# Variant by Variant: A Nanobody Against an AHA1-Family Protein

One lysine stands out at this site. It sits on a strand of the target, and three acidic residues of the starting nanobody gather around it. The target is an Activator of HSP90 ATPase 1 family protein from Streptomyces, and the patch in question combines strands with one helix. Greasy side chains lie in the middle, and several arginines and lysines surround them.

Target sequence: MPVGLTQDAGWEIGVSKTLPLPVAVVWDFLMSPEGLSLWLGPGAALPAEGDAALRSLRPRDRVRLSYGETVLQVAVSPAGDGRTVLRFHQEHMESAEERERQRAHWKGVMATIVRRVGE

Starting nanobody sequence: QVQLQESGGGLVQAGGSLRLSCAASERTSDFEAMGWFRQGPGKEREFAAAILQIGGTTYYADSVKGRFTISRDNDKNTVYLQMNSLKPDDTAVYYCAAIDILDDGQPRDPGEYDYWGQGTQVTVSS

Modelled complex:
């Protein structure tokens, strides 16, 4: 199978970065208005509780939501020594070309987050 | 800006050993992975070895497995490639590379690497 294609999830991509900050700090930033604007777009908010677009939410762990025709998951996990692995994962993309565009997008989003939290 | 500088290349007889070093201008603990690639005369650049930050998992090309060892010394901001039992086919320019943001691609894929060194020549004589 080509890289990024799965039987059950269609085309998918995940990007991750280890941050020198505790899980709670990273998560609270991601869920702040500033954080949401960075990874969901200007002025964005999570779908409301009970909205089908919010597929699951486990605070300080992960959130999974409808993202256009795709599914997006944002997860944080401990990496030891007070550090956190931050991962963006998008699945159900329709083509390899879309996957490559989203790969570049999520790398850019991650780079911006890393820069912002390092301030 | 991130800069990677290789050293330790040179001329060695077949069967010999060399240790390559890659010094980073940033903390090596800030990269998700570091690796070594090589390009022999008239060949495309190919993967040699990589090491992940989390867990320290290592990857090797089949052609070097058992002969090369990648390691990281974060106190010195340096990654090493210990090359033993060298063969003339190992003759190449060796490049250090780093991944800033890890994705689902394989560390064997040069397209996954964000930063590259200038290269150091290794020549293995018969």

Numbering simply counts along each chain shown, not by an antibody scheme. The lysine is the target's Lys17. Nearby on strands are Gly14, Val15, Thr18 and Arg87, while Arg103, Lys107, Met110 and Ala111 lie on the helix. The binder reaches them mostly through its first and third loops, CDR1 and CDR3.

A structure prediction model produced every structure and every binding outcome described here; none was measured.

Each variant below is made from the running best, which at first is the starting nanobody. Try to guess each outcome before reading on.

## E32S

The first mutation is in CDR1. The binder's Glu32 packs against the target's Lys17 and forms a salt bridge with it. Its side chain also hydrogen-bonds to Thr18, both to the backbone and to the side chain.

Against the running best, E32S likely loses on binding, and by a large margin. The model does not place this variant reliably, so the contacts of Ser32 cannot be read. A likely reason is charge: serine is neutral and cannot form a salt bridge with Lys17. Glu32 stays.

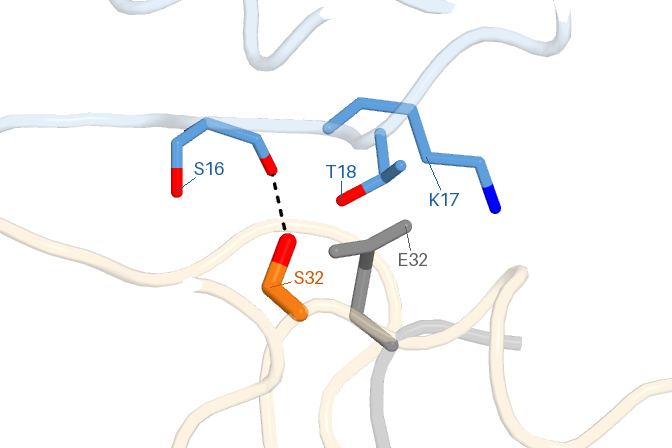
Close-up of E32S beside the target's Ser16, Lys17 and Thr18, with the old side chain in gray, the new one in orange and target residues in blue. In every panel, a dashed line is a polar contact in that particular model; some don't hold up in repeat predictions, and the text doesn't count them.

## Q53S with I54L

Both mutations fall in CDR2, at the edge of the interface. The binder's Gln53 makes only slight contact with the target's Arg83, and Ile54 only grazes Thr18 and Ala79.

Think of Q53S with I54L as a predicted upgrade to binding, a clear one. Ser53 has no lasting contact with the target, while Leu54 lightly touches Thr18, Arg83 and Val85. These small shifts do not explain the gain, and the two mutations are not separated. Both are carried forward in the new running best.

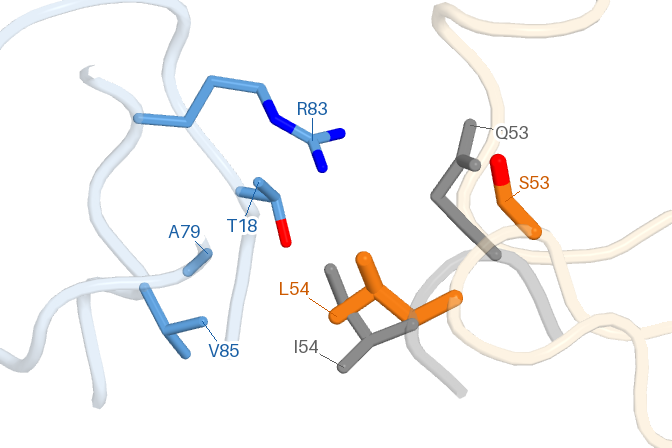
Close-up of Q53S and I54L beside the target's Thr18, Ala79, Arg83 and Val85.

## D103Q with D114E

This variant changes two acids in CDR3. The binder's Asp103 forms a salt bridge with the target's Arg103, and its Asp114 forms one with Lys107.

For this binder, D103Q with D114E is predicted to hinder binding, a clear loss. Gln103 still hydrogen-bonds to the target's Arg103, but the salt bridge is gone. Glu114 keeps its salt bridge with Lys107 and packs against it too. Losing a negative charge opposite an arginine may be the cost, though the pair does not prove it. The running best is unchanged.

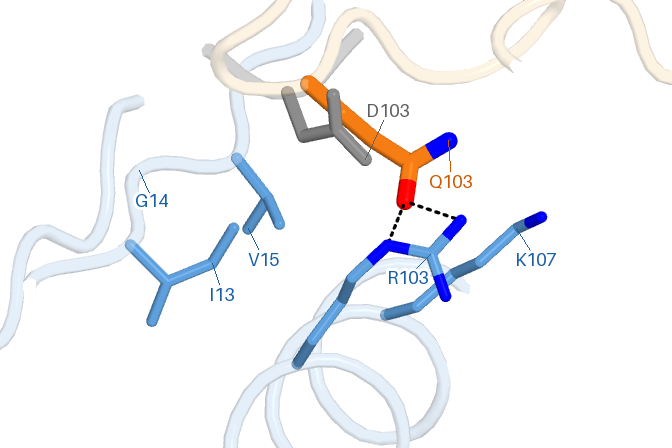
Close-up of D103Q beside the target's Ile13, Gly14, Val15, Arg103 and Lys107.

## I101F with L102Y

Here the mutations reach the greasy middle of CDR3. The binder's Ile101 packs against the target's Val15, Lys107, Met110 and Ala111. Leu102 pairs backbone to backbone with Ser16.

Here is the call for I101F with L102Y: predicted binding is down, steeply. The model gives no trustworthy placement, so the new contacts are unknown. Both new side chains are larger and aromatic, and may not fit where the old ones sat. Which of them matters more is not shown. Ile101 and Leu102 remain.

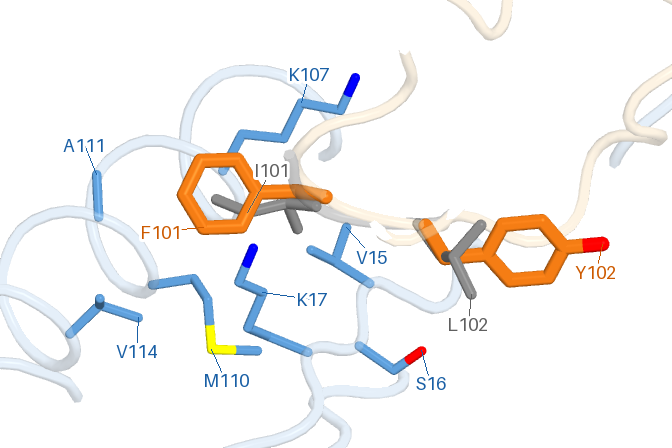
Close-up of I101F and L102Y beside the target's Val15, Ser16, Lys17, Lys107, Met110, Ala111 and Val114.

## D104W with D114R

Two CDR3 acids change again. The binder's Asp104 pairs with the target's Gly14 through the backbone and packs on it. Its side chain hydrogen-bonds to Gly14's backbone and forms a salt bridge with Arg87. Asp114 forms a salt bridge with Lys107.

Against the running best, D104W with D114R likely loses on binding, again by a wide margin. No reliable pose is available to show the new contacts. The likely trouble is charge: one acid becomes neutral, and the other becomes an arginine where a lysine had been its partner. The shares of the two are unresolved, and neither is kept.

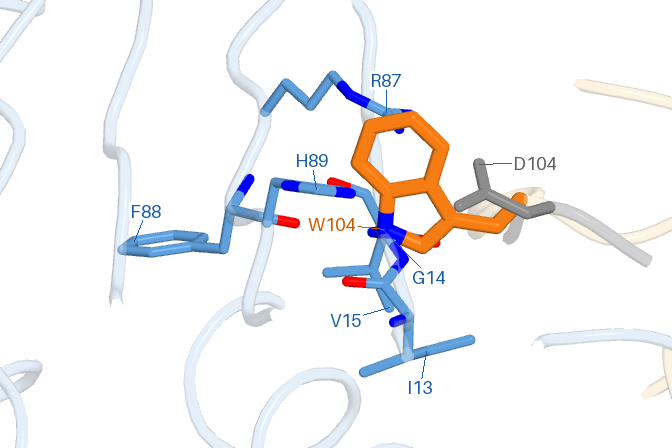
Close-up of D104W, laid onto the earlier design's pose, beside the target's Ile13, Gly14, Val15, Arg87, Phe88 and His89.

## D30S

This single mutation is in CDR1. The binder's Asp30 contacts the target's Lys17 through a backbone hydrogen bond, not through its acidic side chain.

Think of D30S as a predicted upgrade to binding, a clear one. Ser30 keeps the same backbone hydrogen bond. The binder's Arg27 now lies close to Lys17, which should be mildly unfavorable since both are positive. The contacts therefore show why the change is tolerated, but not why it helps. D30S joins the running best.

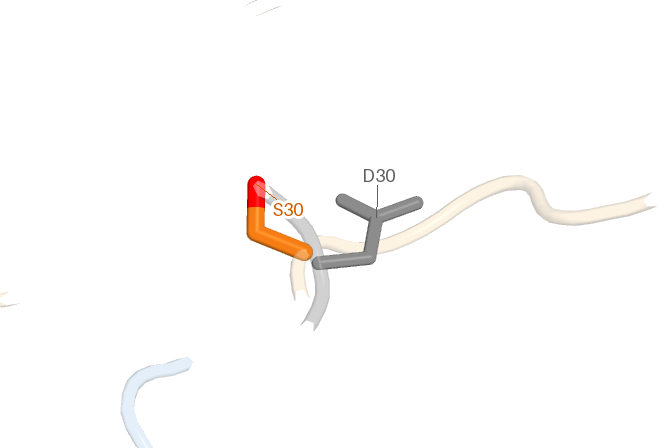
Close-up of D30S, where no target residue is close enough to be drawn.

## I101Y

Ile101 of the binder is now changed alone. It still packs against the target's Val15, Lys107, Met110 and Ala111.

For this binder, I101Y is predicted to hinder binding, with a large drop. The variant's pose is too uncertain to list contacts for Tyr101. Tyrosine is bulkier than isoleucine and carries a polar hydroxyl, so it probably suits this greasy spot poorly. With no second mutation, the loss belongs to this position. Ile101 stays.

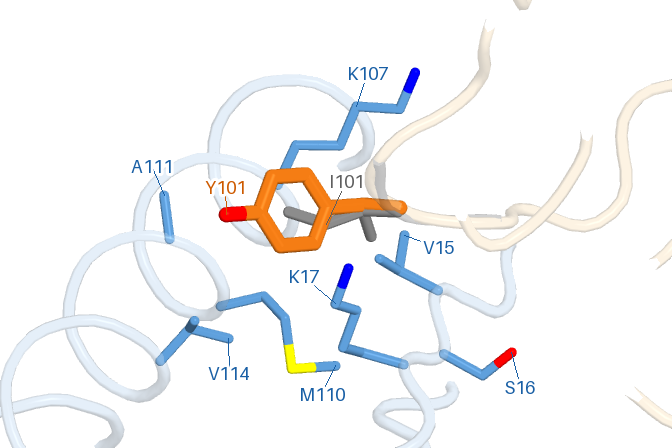
Close-up of I101Y beside the target's Val15, Ser16, Lys17, Lys107, Met110, Ala111 and Val114.

## D103E with E112D

These CDR3 mutations swap one acid for another. The binder's Asp103 packs on the target's Arg103 and forms salt bridges with both Arg103 and Lys107. Glu112 forms another salt bridge with Arg103.

Here is the call for D103E with E112D: predicted binding is up, clearly. Glu103 keeps all of its predecessor's contacts, while Asp112 makes only slight contact with Arg103. Elsewhere, the binder's Leu54 now packs on Ala79 and Arg27 is no longer crowding Lys17, but Asp104 loses its side-chain hydrogen bond to Gly14. Keeping the negative charge at 103 is probably important, yet the source of the gain is not isolated. Both mutations enter the running best.

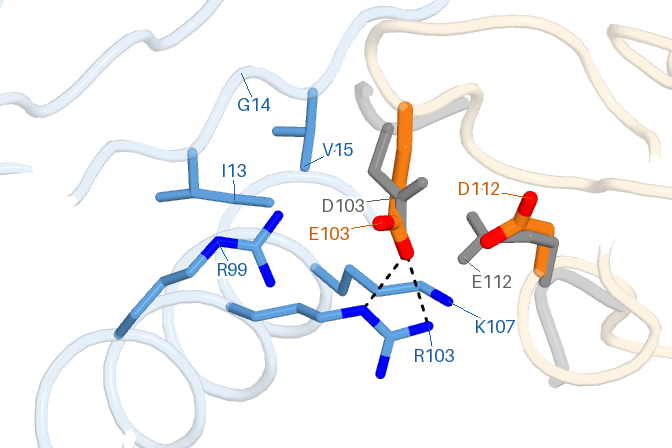
Close-up of D103E and E112D beside the target's Ile13, Gly14, Val15, Arg99, Arg103 and Lys107.

## L102V with D104Y

The binder's Leu102 pairs with the target's Ser16 through the backbone. Asp104 pairs with Gly14 in the same way, packs on it, and forms a salt bridge with Arg87.

Against the running best, L102V with D104Y likely loses on binding, and heavily. The new contacts cannot be read with confidence. Tyrosine has no negative charge to offer Arg87, which may account for part of the loss, but the contribution of L102V is unknown. Leu102 and Asp104 stay.

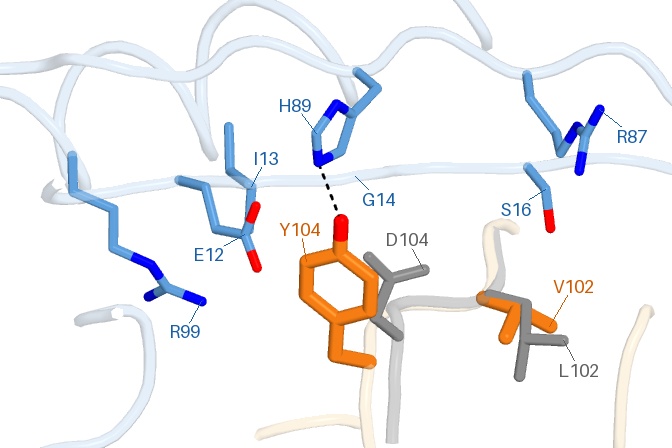
Close-up of L102V and D104Y beside the target's Glu12, Ile13, Gly14, Ser16, Arg87, His89 and Arg99.

## P110E with G111S

These neighbors lie further along CDR3. The binder's Pro110 has no lasting contact with the target, and Gly111 makes a backbone hydrogen bond to Arg103.

Think of P110E with G111S as a predicted neutral edit for binding. Glu110 still finds no steady partner, and Ser111 keeps the backbone hydrogen bond. With the contacts intact, little change is unsurprising. Neither mutation is adopted.

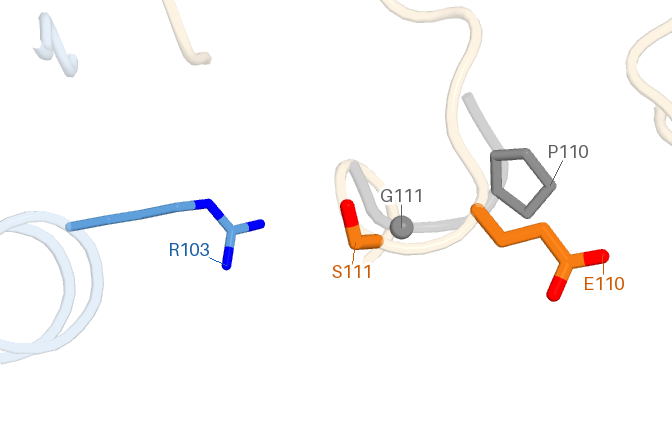
Close-up of P110E and G111S beside the target's Arg103.

## E32Y with E103Q

This variant replaces an acid in each of two loops. The binder's Glu32 packs on the target's Lys17 and hydrogen-bonds to Thr18 through its side chain. Glu103 packs on Arg103 and forms salt bridges with Arg103 and Lys107.

For this binder, E32Y with E103Q is predicted to hinder binding severely. The model settles on no dependable arrangement of the new side chains. Two negative charges vanish from a positively charged site, a plausible cause, though the pair leaves their shares open. Both glutamates are retained.

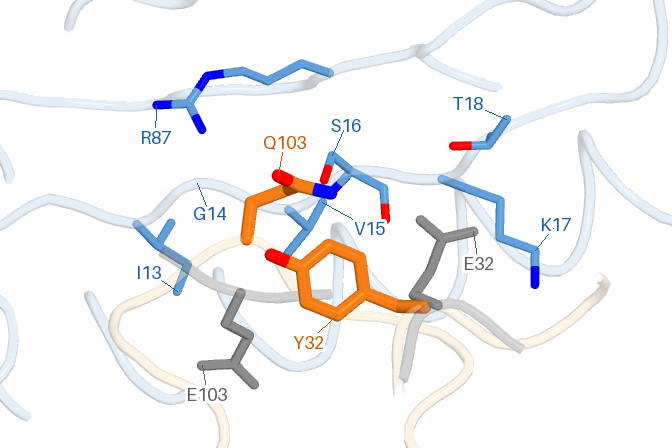
Close-up of E32Y and E103Q, laid onto the earlier design's pose, beside the target's Ile13, Gly14, Val15, Ser16, Lys17, Thr18 and Arg87.

## F31E with D100Q

Both mutations sit near the target's Lys17. The binder's Phe31 only brushes it, while Asp100 holds it with a backbone hydrogen bond and a salt bridge.

Here is the call for F31E with D100Q: predicted binding is flat. Glu31 makes no steady contact. Gln100 keeps the backbone hydrogen bond but loses the salt bridge. That salt bridge may matter little, or the charge added at 31 may offset its loss; the pair cannot say. The running best keeps Phe31 and Asp100.

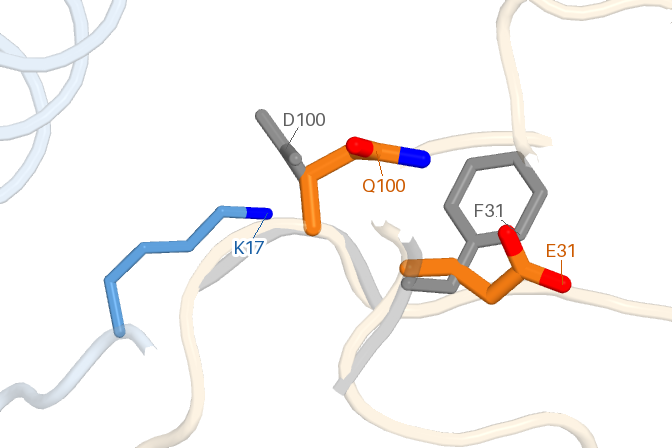
Close-up of F31E and D100Q beside the target's Lys17.

## I101L

This is the gentlest kind of swap, one greasy side chain for another of equal size. The binder's Ile101 packs on the target's Val15, Lys107, Met110 and Ala111.

Against the running best, I101L likely loses on binding, by a surprisingly large margin. Leu101 packs on Lys17, Lys107 and Met110, but no longer on Val15 or Ala111. Since size and polarity barely change, the shape of the side chain is the likely issue. Ile101 stays.

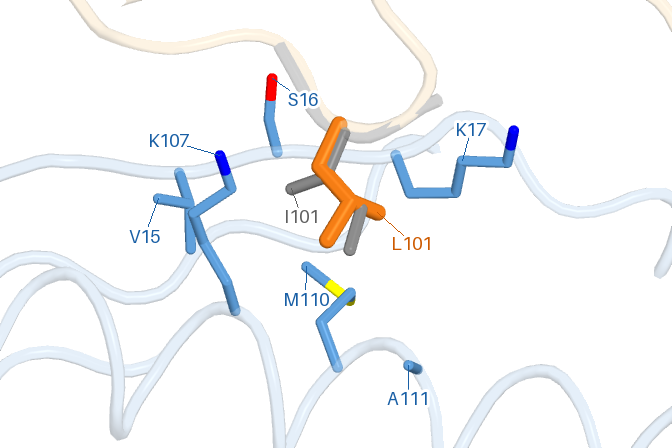
Close-up of I101L beside the target's Val15, Ser16, Lys17, Lys107, Met110 and Ala111.

## E32D

The binder's Glu32 returns, this time exchanged for the shorter acid. It packs on the target's Lys17 and hydrogen-bonds to Thr18's backbone and side chain.

Think of E32D as a predicted neutral edit for binding. Asp32 still packs on Lys17, gains a salt bridge with it, and keeps the hydrogen bond to Thr18's backbone, losing only the one to its side chain. Retaining the negative charge probably explains the tolerance. Glu32 remains in the running best.

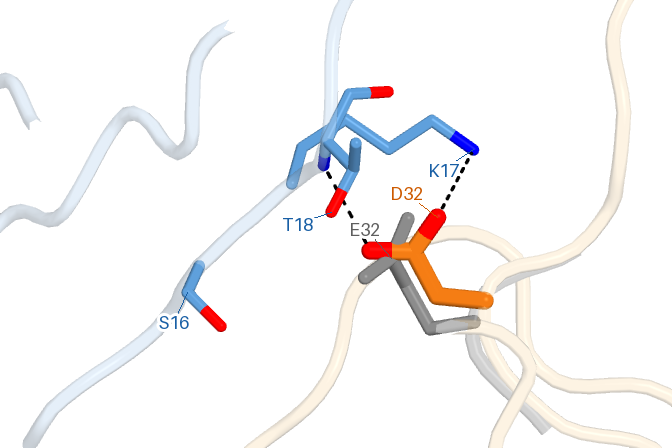
Close-up of E32D beside the target's Ser16, Lys17 and Thr18.

## E32Q with D104F

The binder's Glu32 has the contacts just described. Asp104 pairs with the target's Gly14 through the backbone, packs on it, and forms a salt bridge with Arg87.

For this binder, E32Q with D104F is predicted to hinder binding, with a large loss. Gln32 keeps its packing on Lys17 and its hydrogen bond to Thr18's backbone. Phe104 keeps the contacts with Gly14 but not the salt bridge with Arg87. Removing two acids probably hurts, in unknown proportions. Neither mutation is kept.

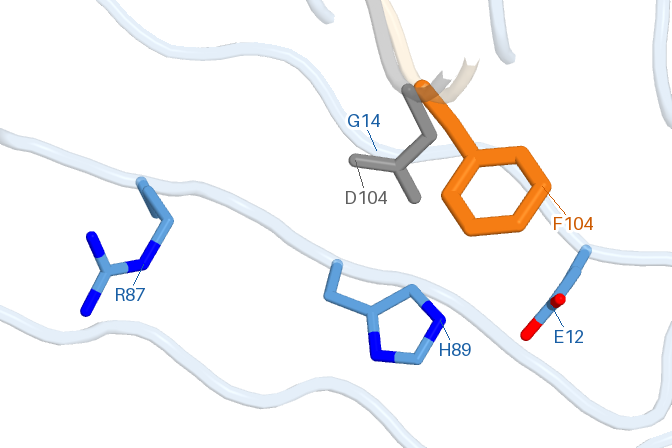
Close-up of D104F beside the target's Glu12, Gly14, Arg87 and His89.

## I101V with D104L

The binder's Ile101 packs on the target's Val15, Lys107, Met110 and Ala111, and Asp104 has the contacts with Gly14 and Arg87 described above.

Here is the call for I101V with D104L: predicted binding is down, clearly. Val101 reaches only Val15 and Met110. Leu104 keeps the backbone pairing and packs on Glu12, Ile13 and Gly14, but has no salt bridge with Arg87. A smaller greasy contact and a lost charge could both contribute. The running best stands.

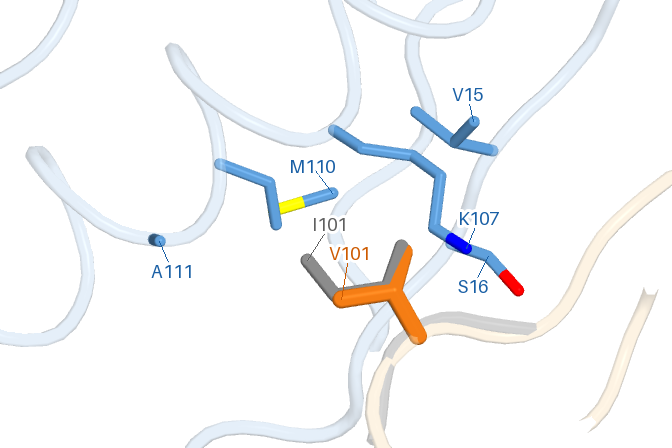
Close-up of I101V beside the target's Val15, Ser16, Lys107, Met110 and Ala111.

## The overall best design

The overall best carries D30S, Q53S, I54L, D103E and E112D. It is predicted to bind far better than the starting nanobody, though whether it binds at all is untested.

Final nanobody sequence: QVQLQESGGGLVQAGGSLRLSCAASERTSSFEAMGWFRQGPGKEREFAAAILSLGGTTYYADSVKGRFTISRDNDKNTVYLQMNSLKPDDTAVYYCAAIDILEDGQPRDPGDYDYWGQGTQVTVSS

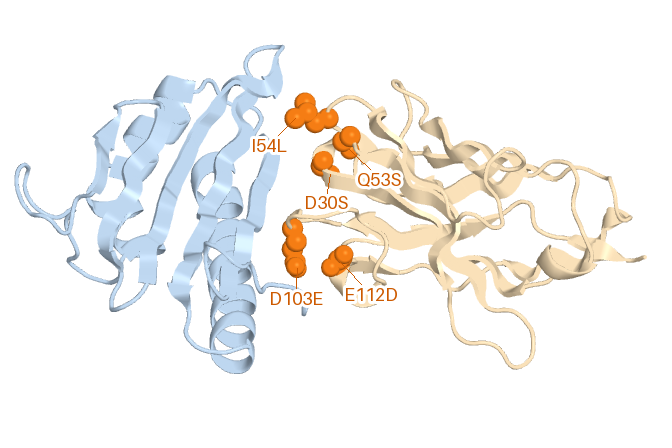
The whole final complex, with the target in pale blue, the binder in pale orange and the side chains that differ from the start as orange spheres.

## What this target wants from a binder

The predictions favor a greasy center ringed by acids. At binder position 101, they favor isoleucine, packed against the target's Val15, Lys107, Met110 and Ala111. Tyrosine and leucine each lose heavily alone, while phenylalanine and valine lose in pairs.

Position 32 favors an acid beside Lys17 and Thr18: aspartate ties with glutamate, serine loses alone, and tyrosine and glutamine lose in pairs. Position 103 also appears to want an acid, facing Arg103 and Lys107, as glutamine loses in both pairs that contain it. At 104, aspartate facing Arg87 looks best, since four uncharged replacements all lose, but never on their own. An acid at 114 suits Lys107, with less certainty.

Where the binder uses its backbone, as at 30 and 111, side chains look freer to change. Position 102 also pairs through its backbone, but its two replacements appear only in losing pairs, so caution is wise there. What the predictions advise against is reshaping the side chain at 101, or giving up negative charge opposite the target's arginines and lysines without checking each change alone.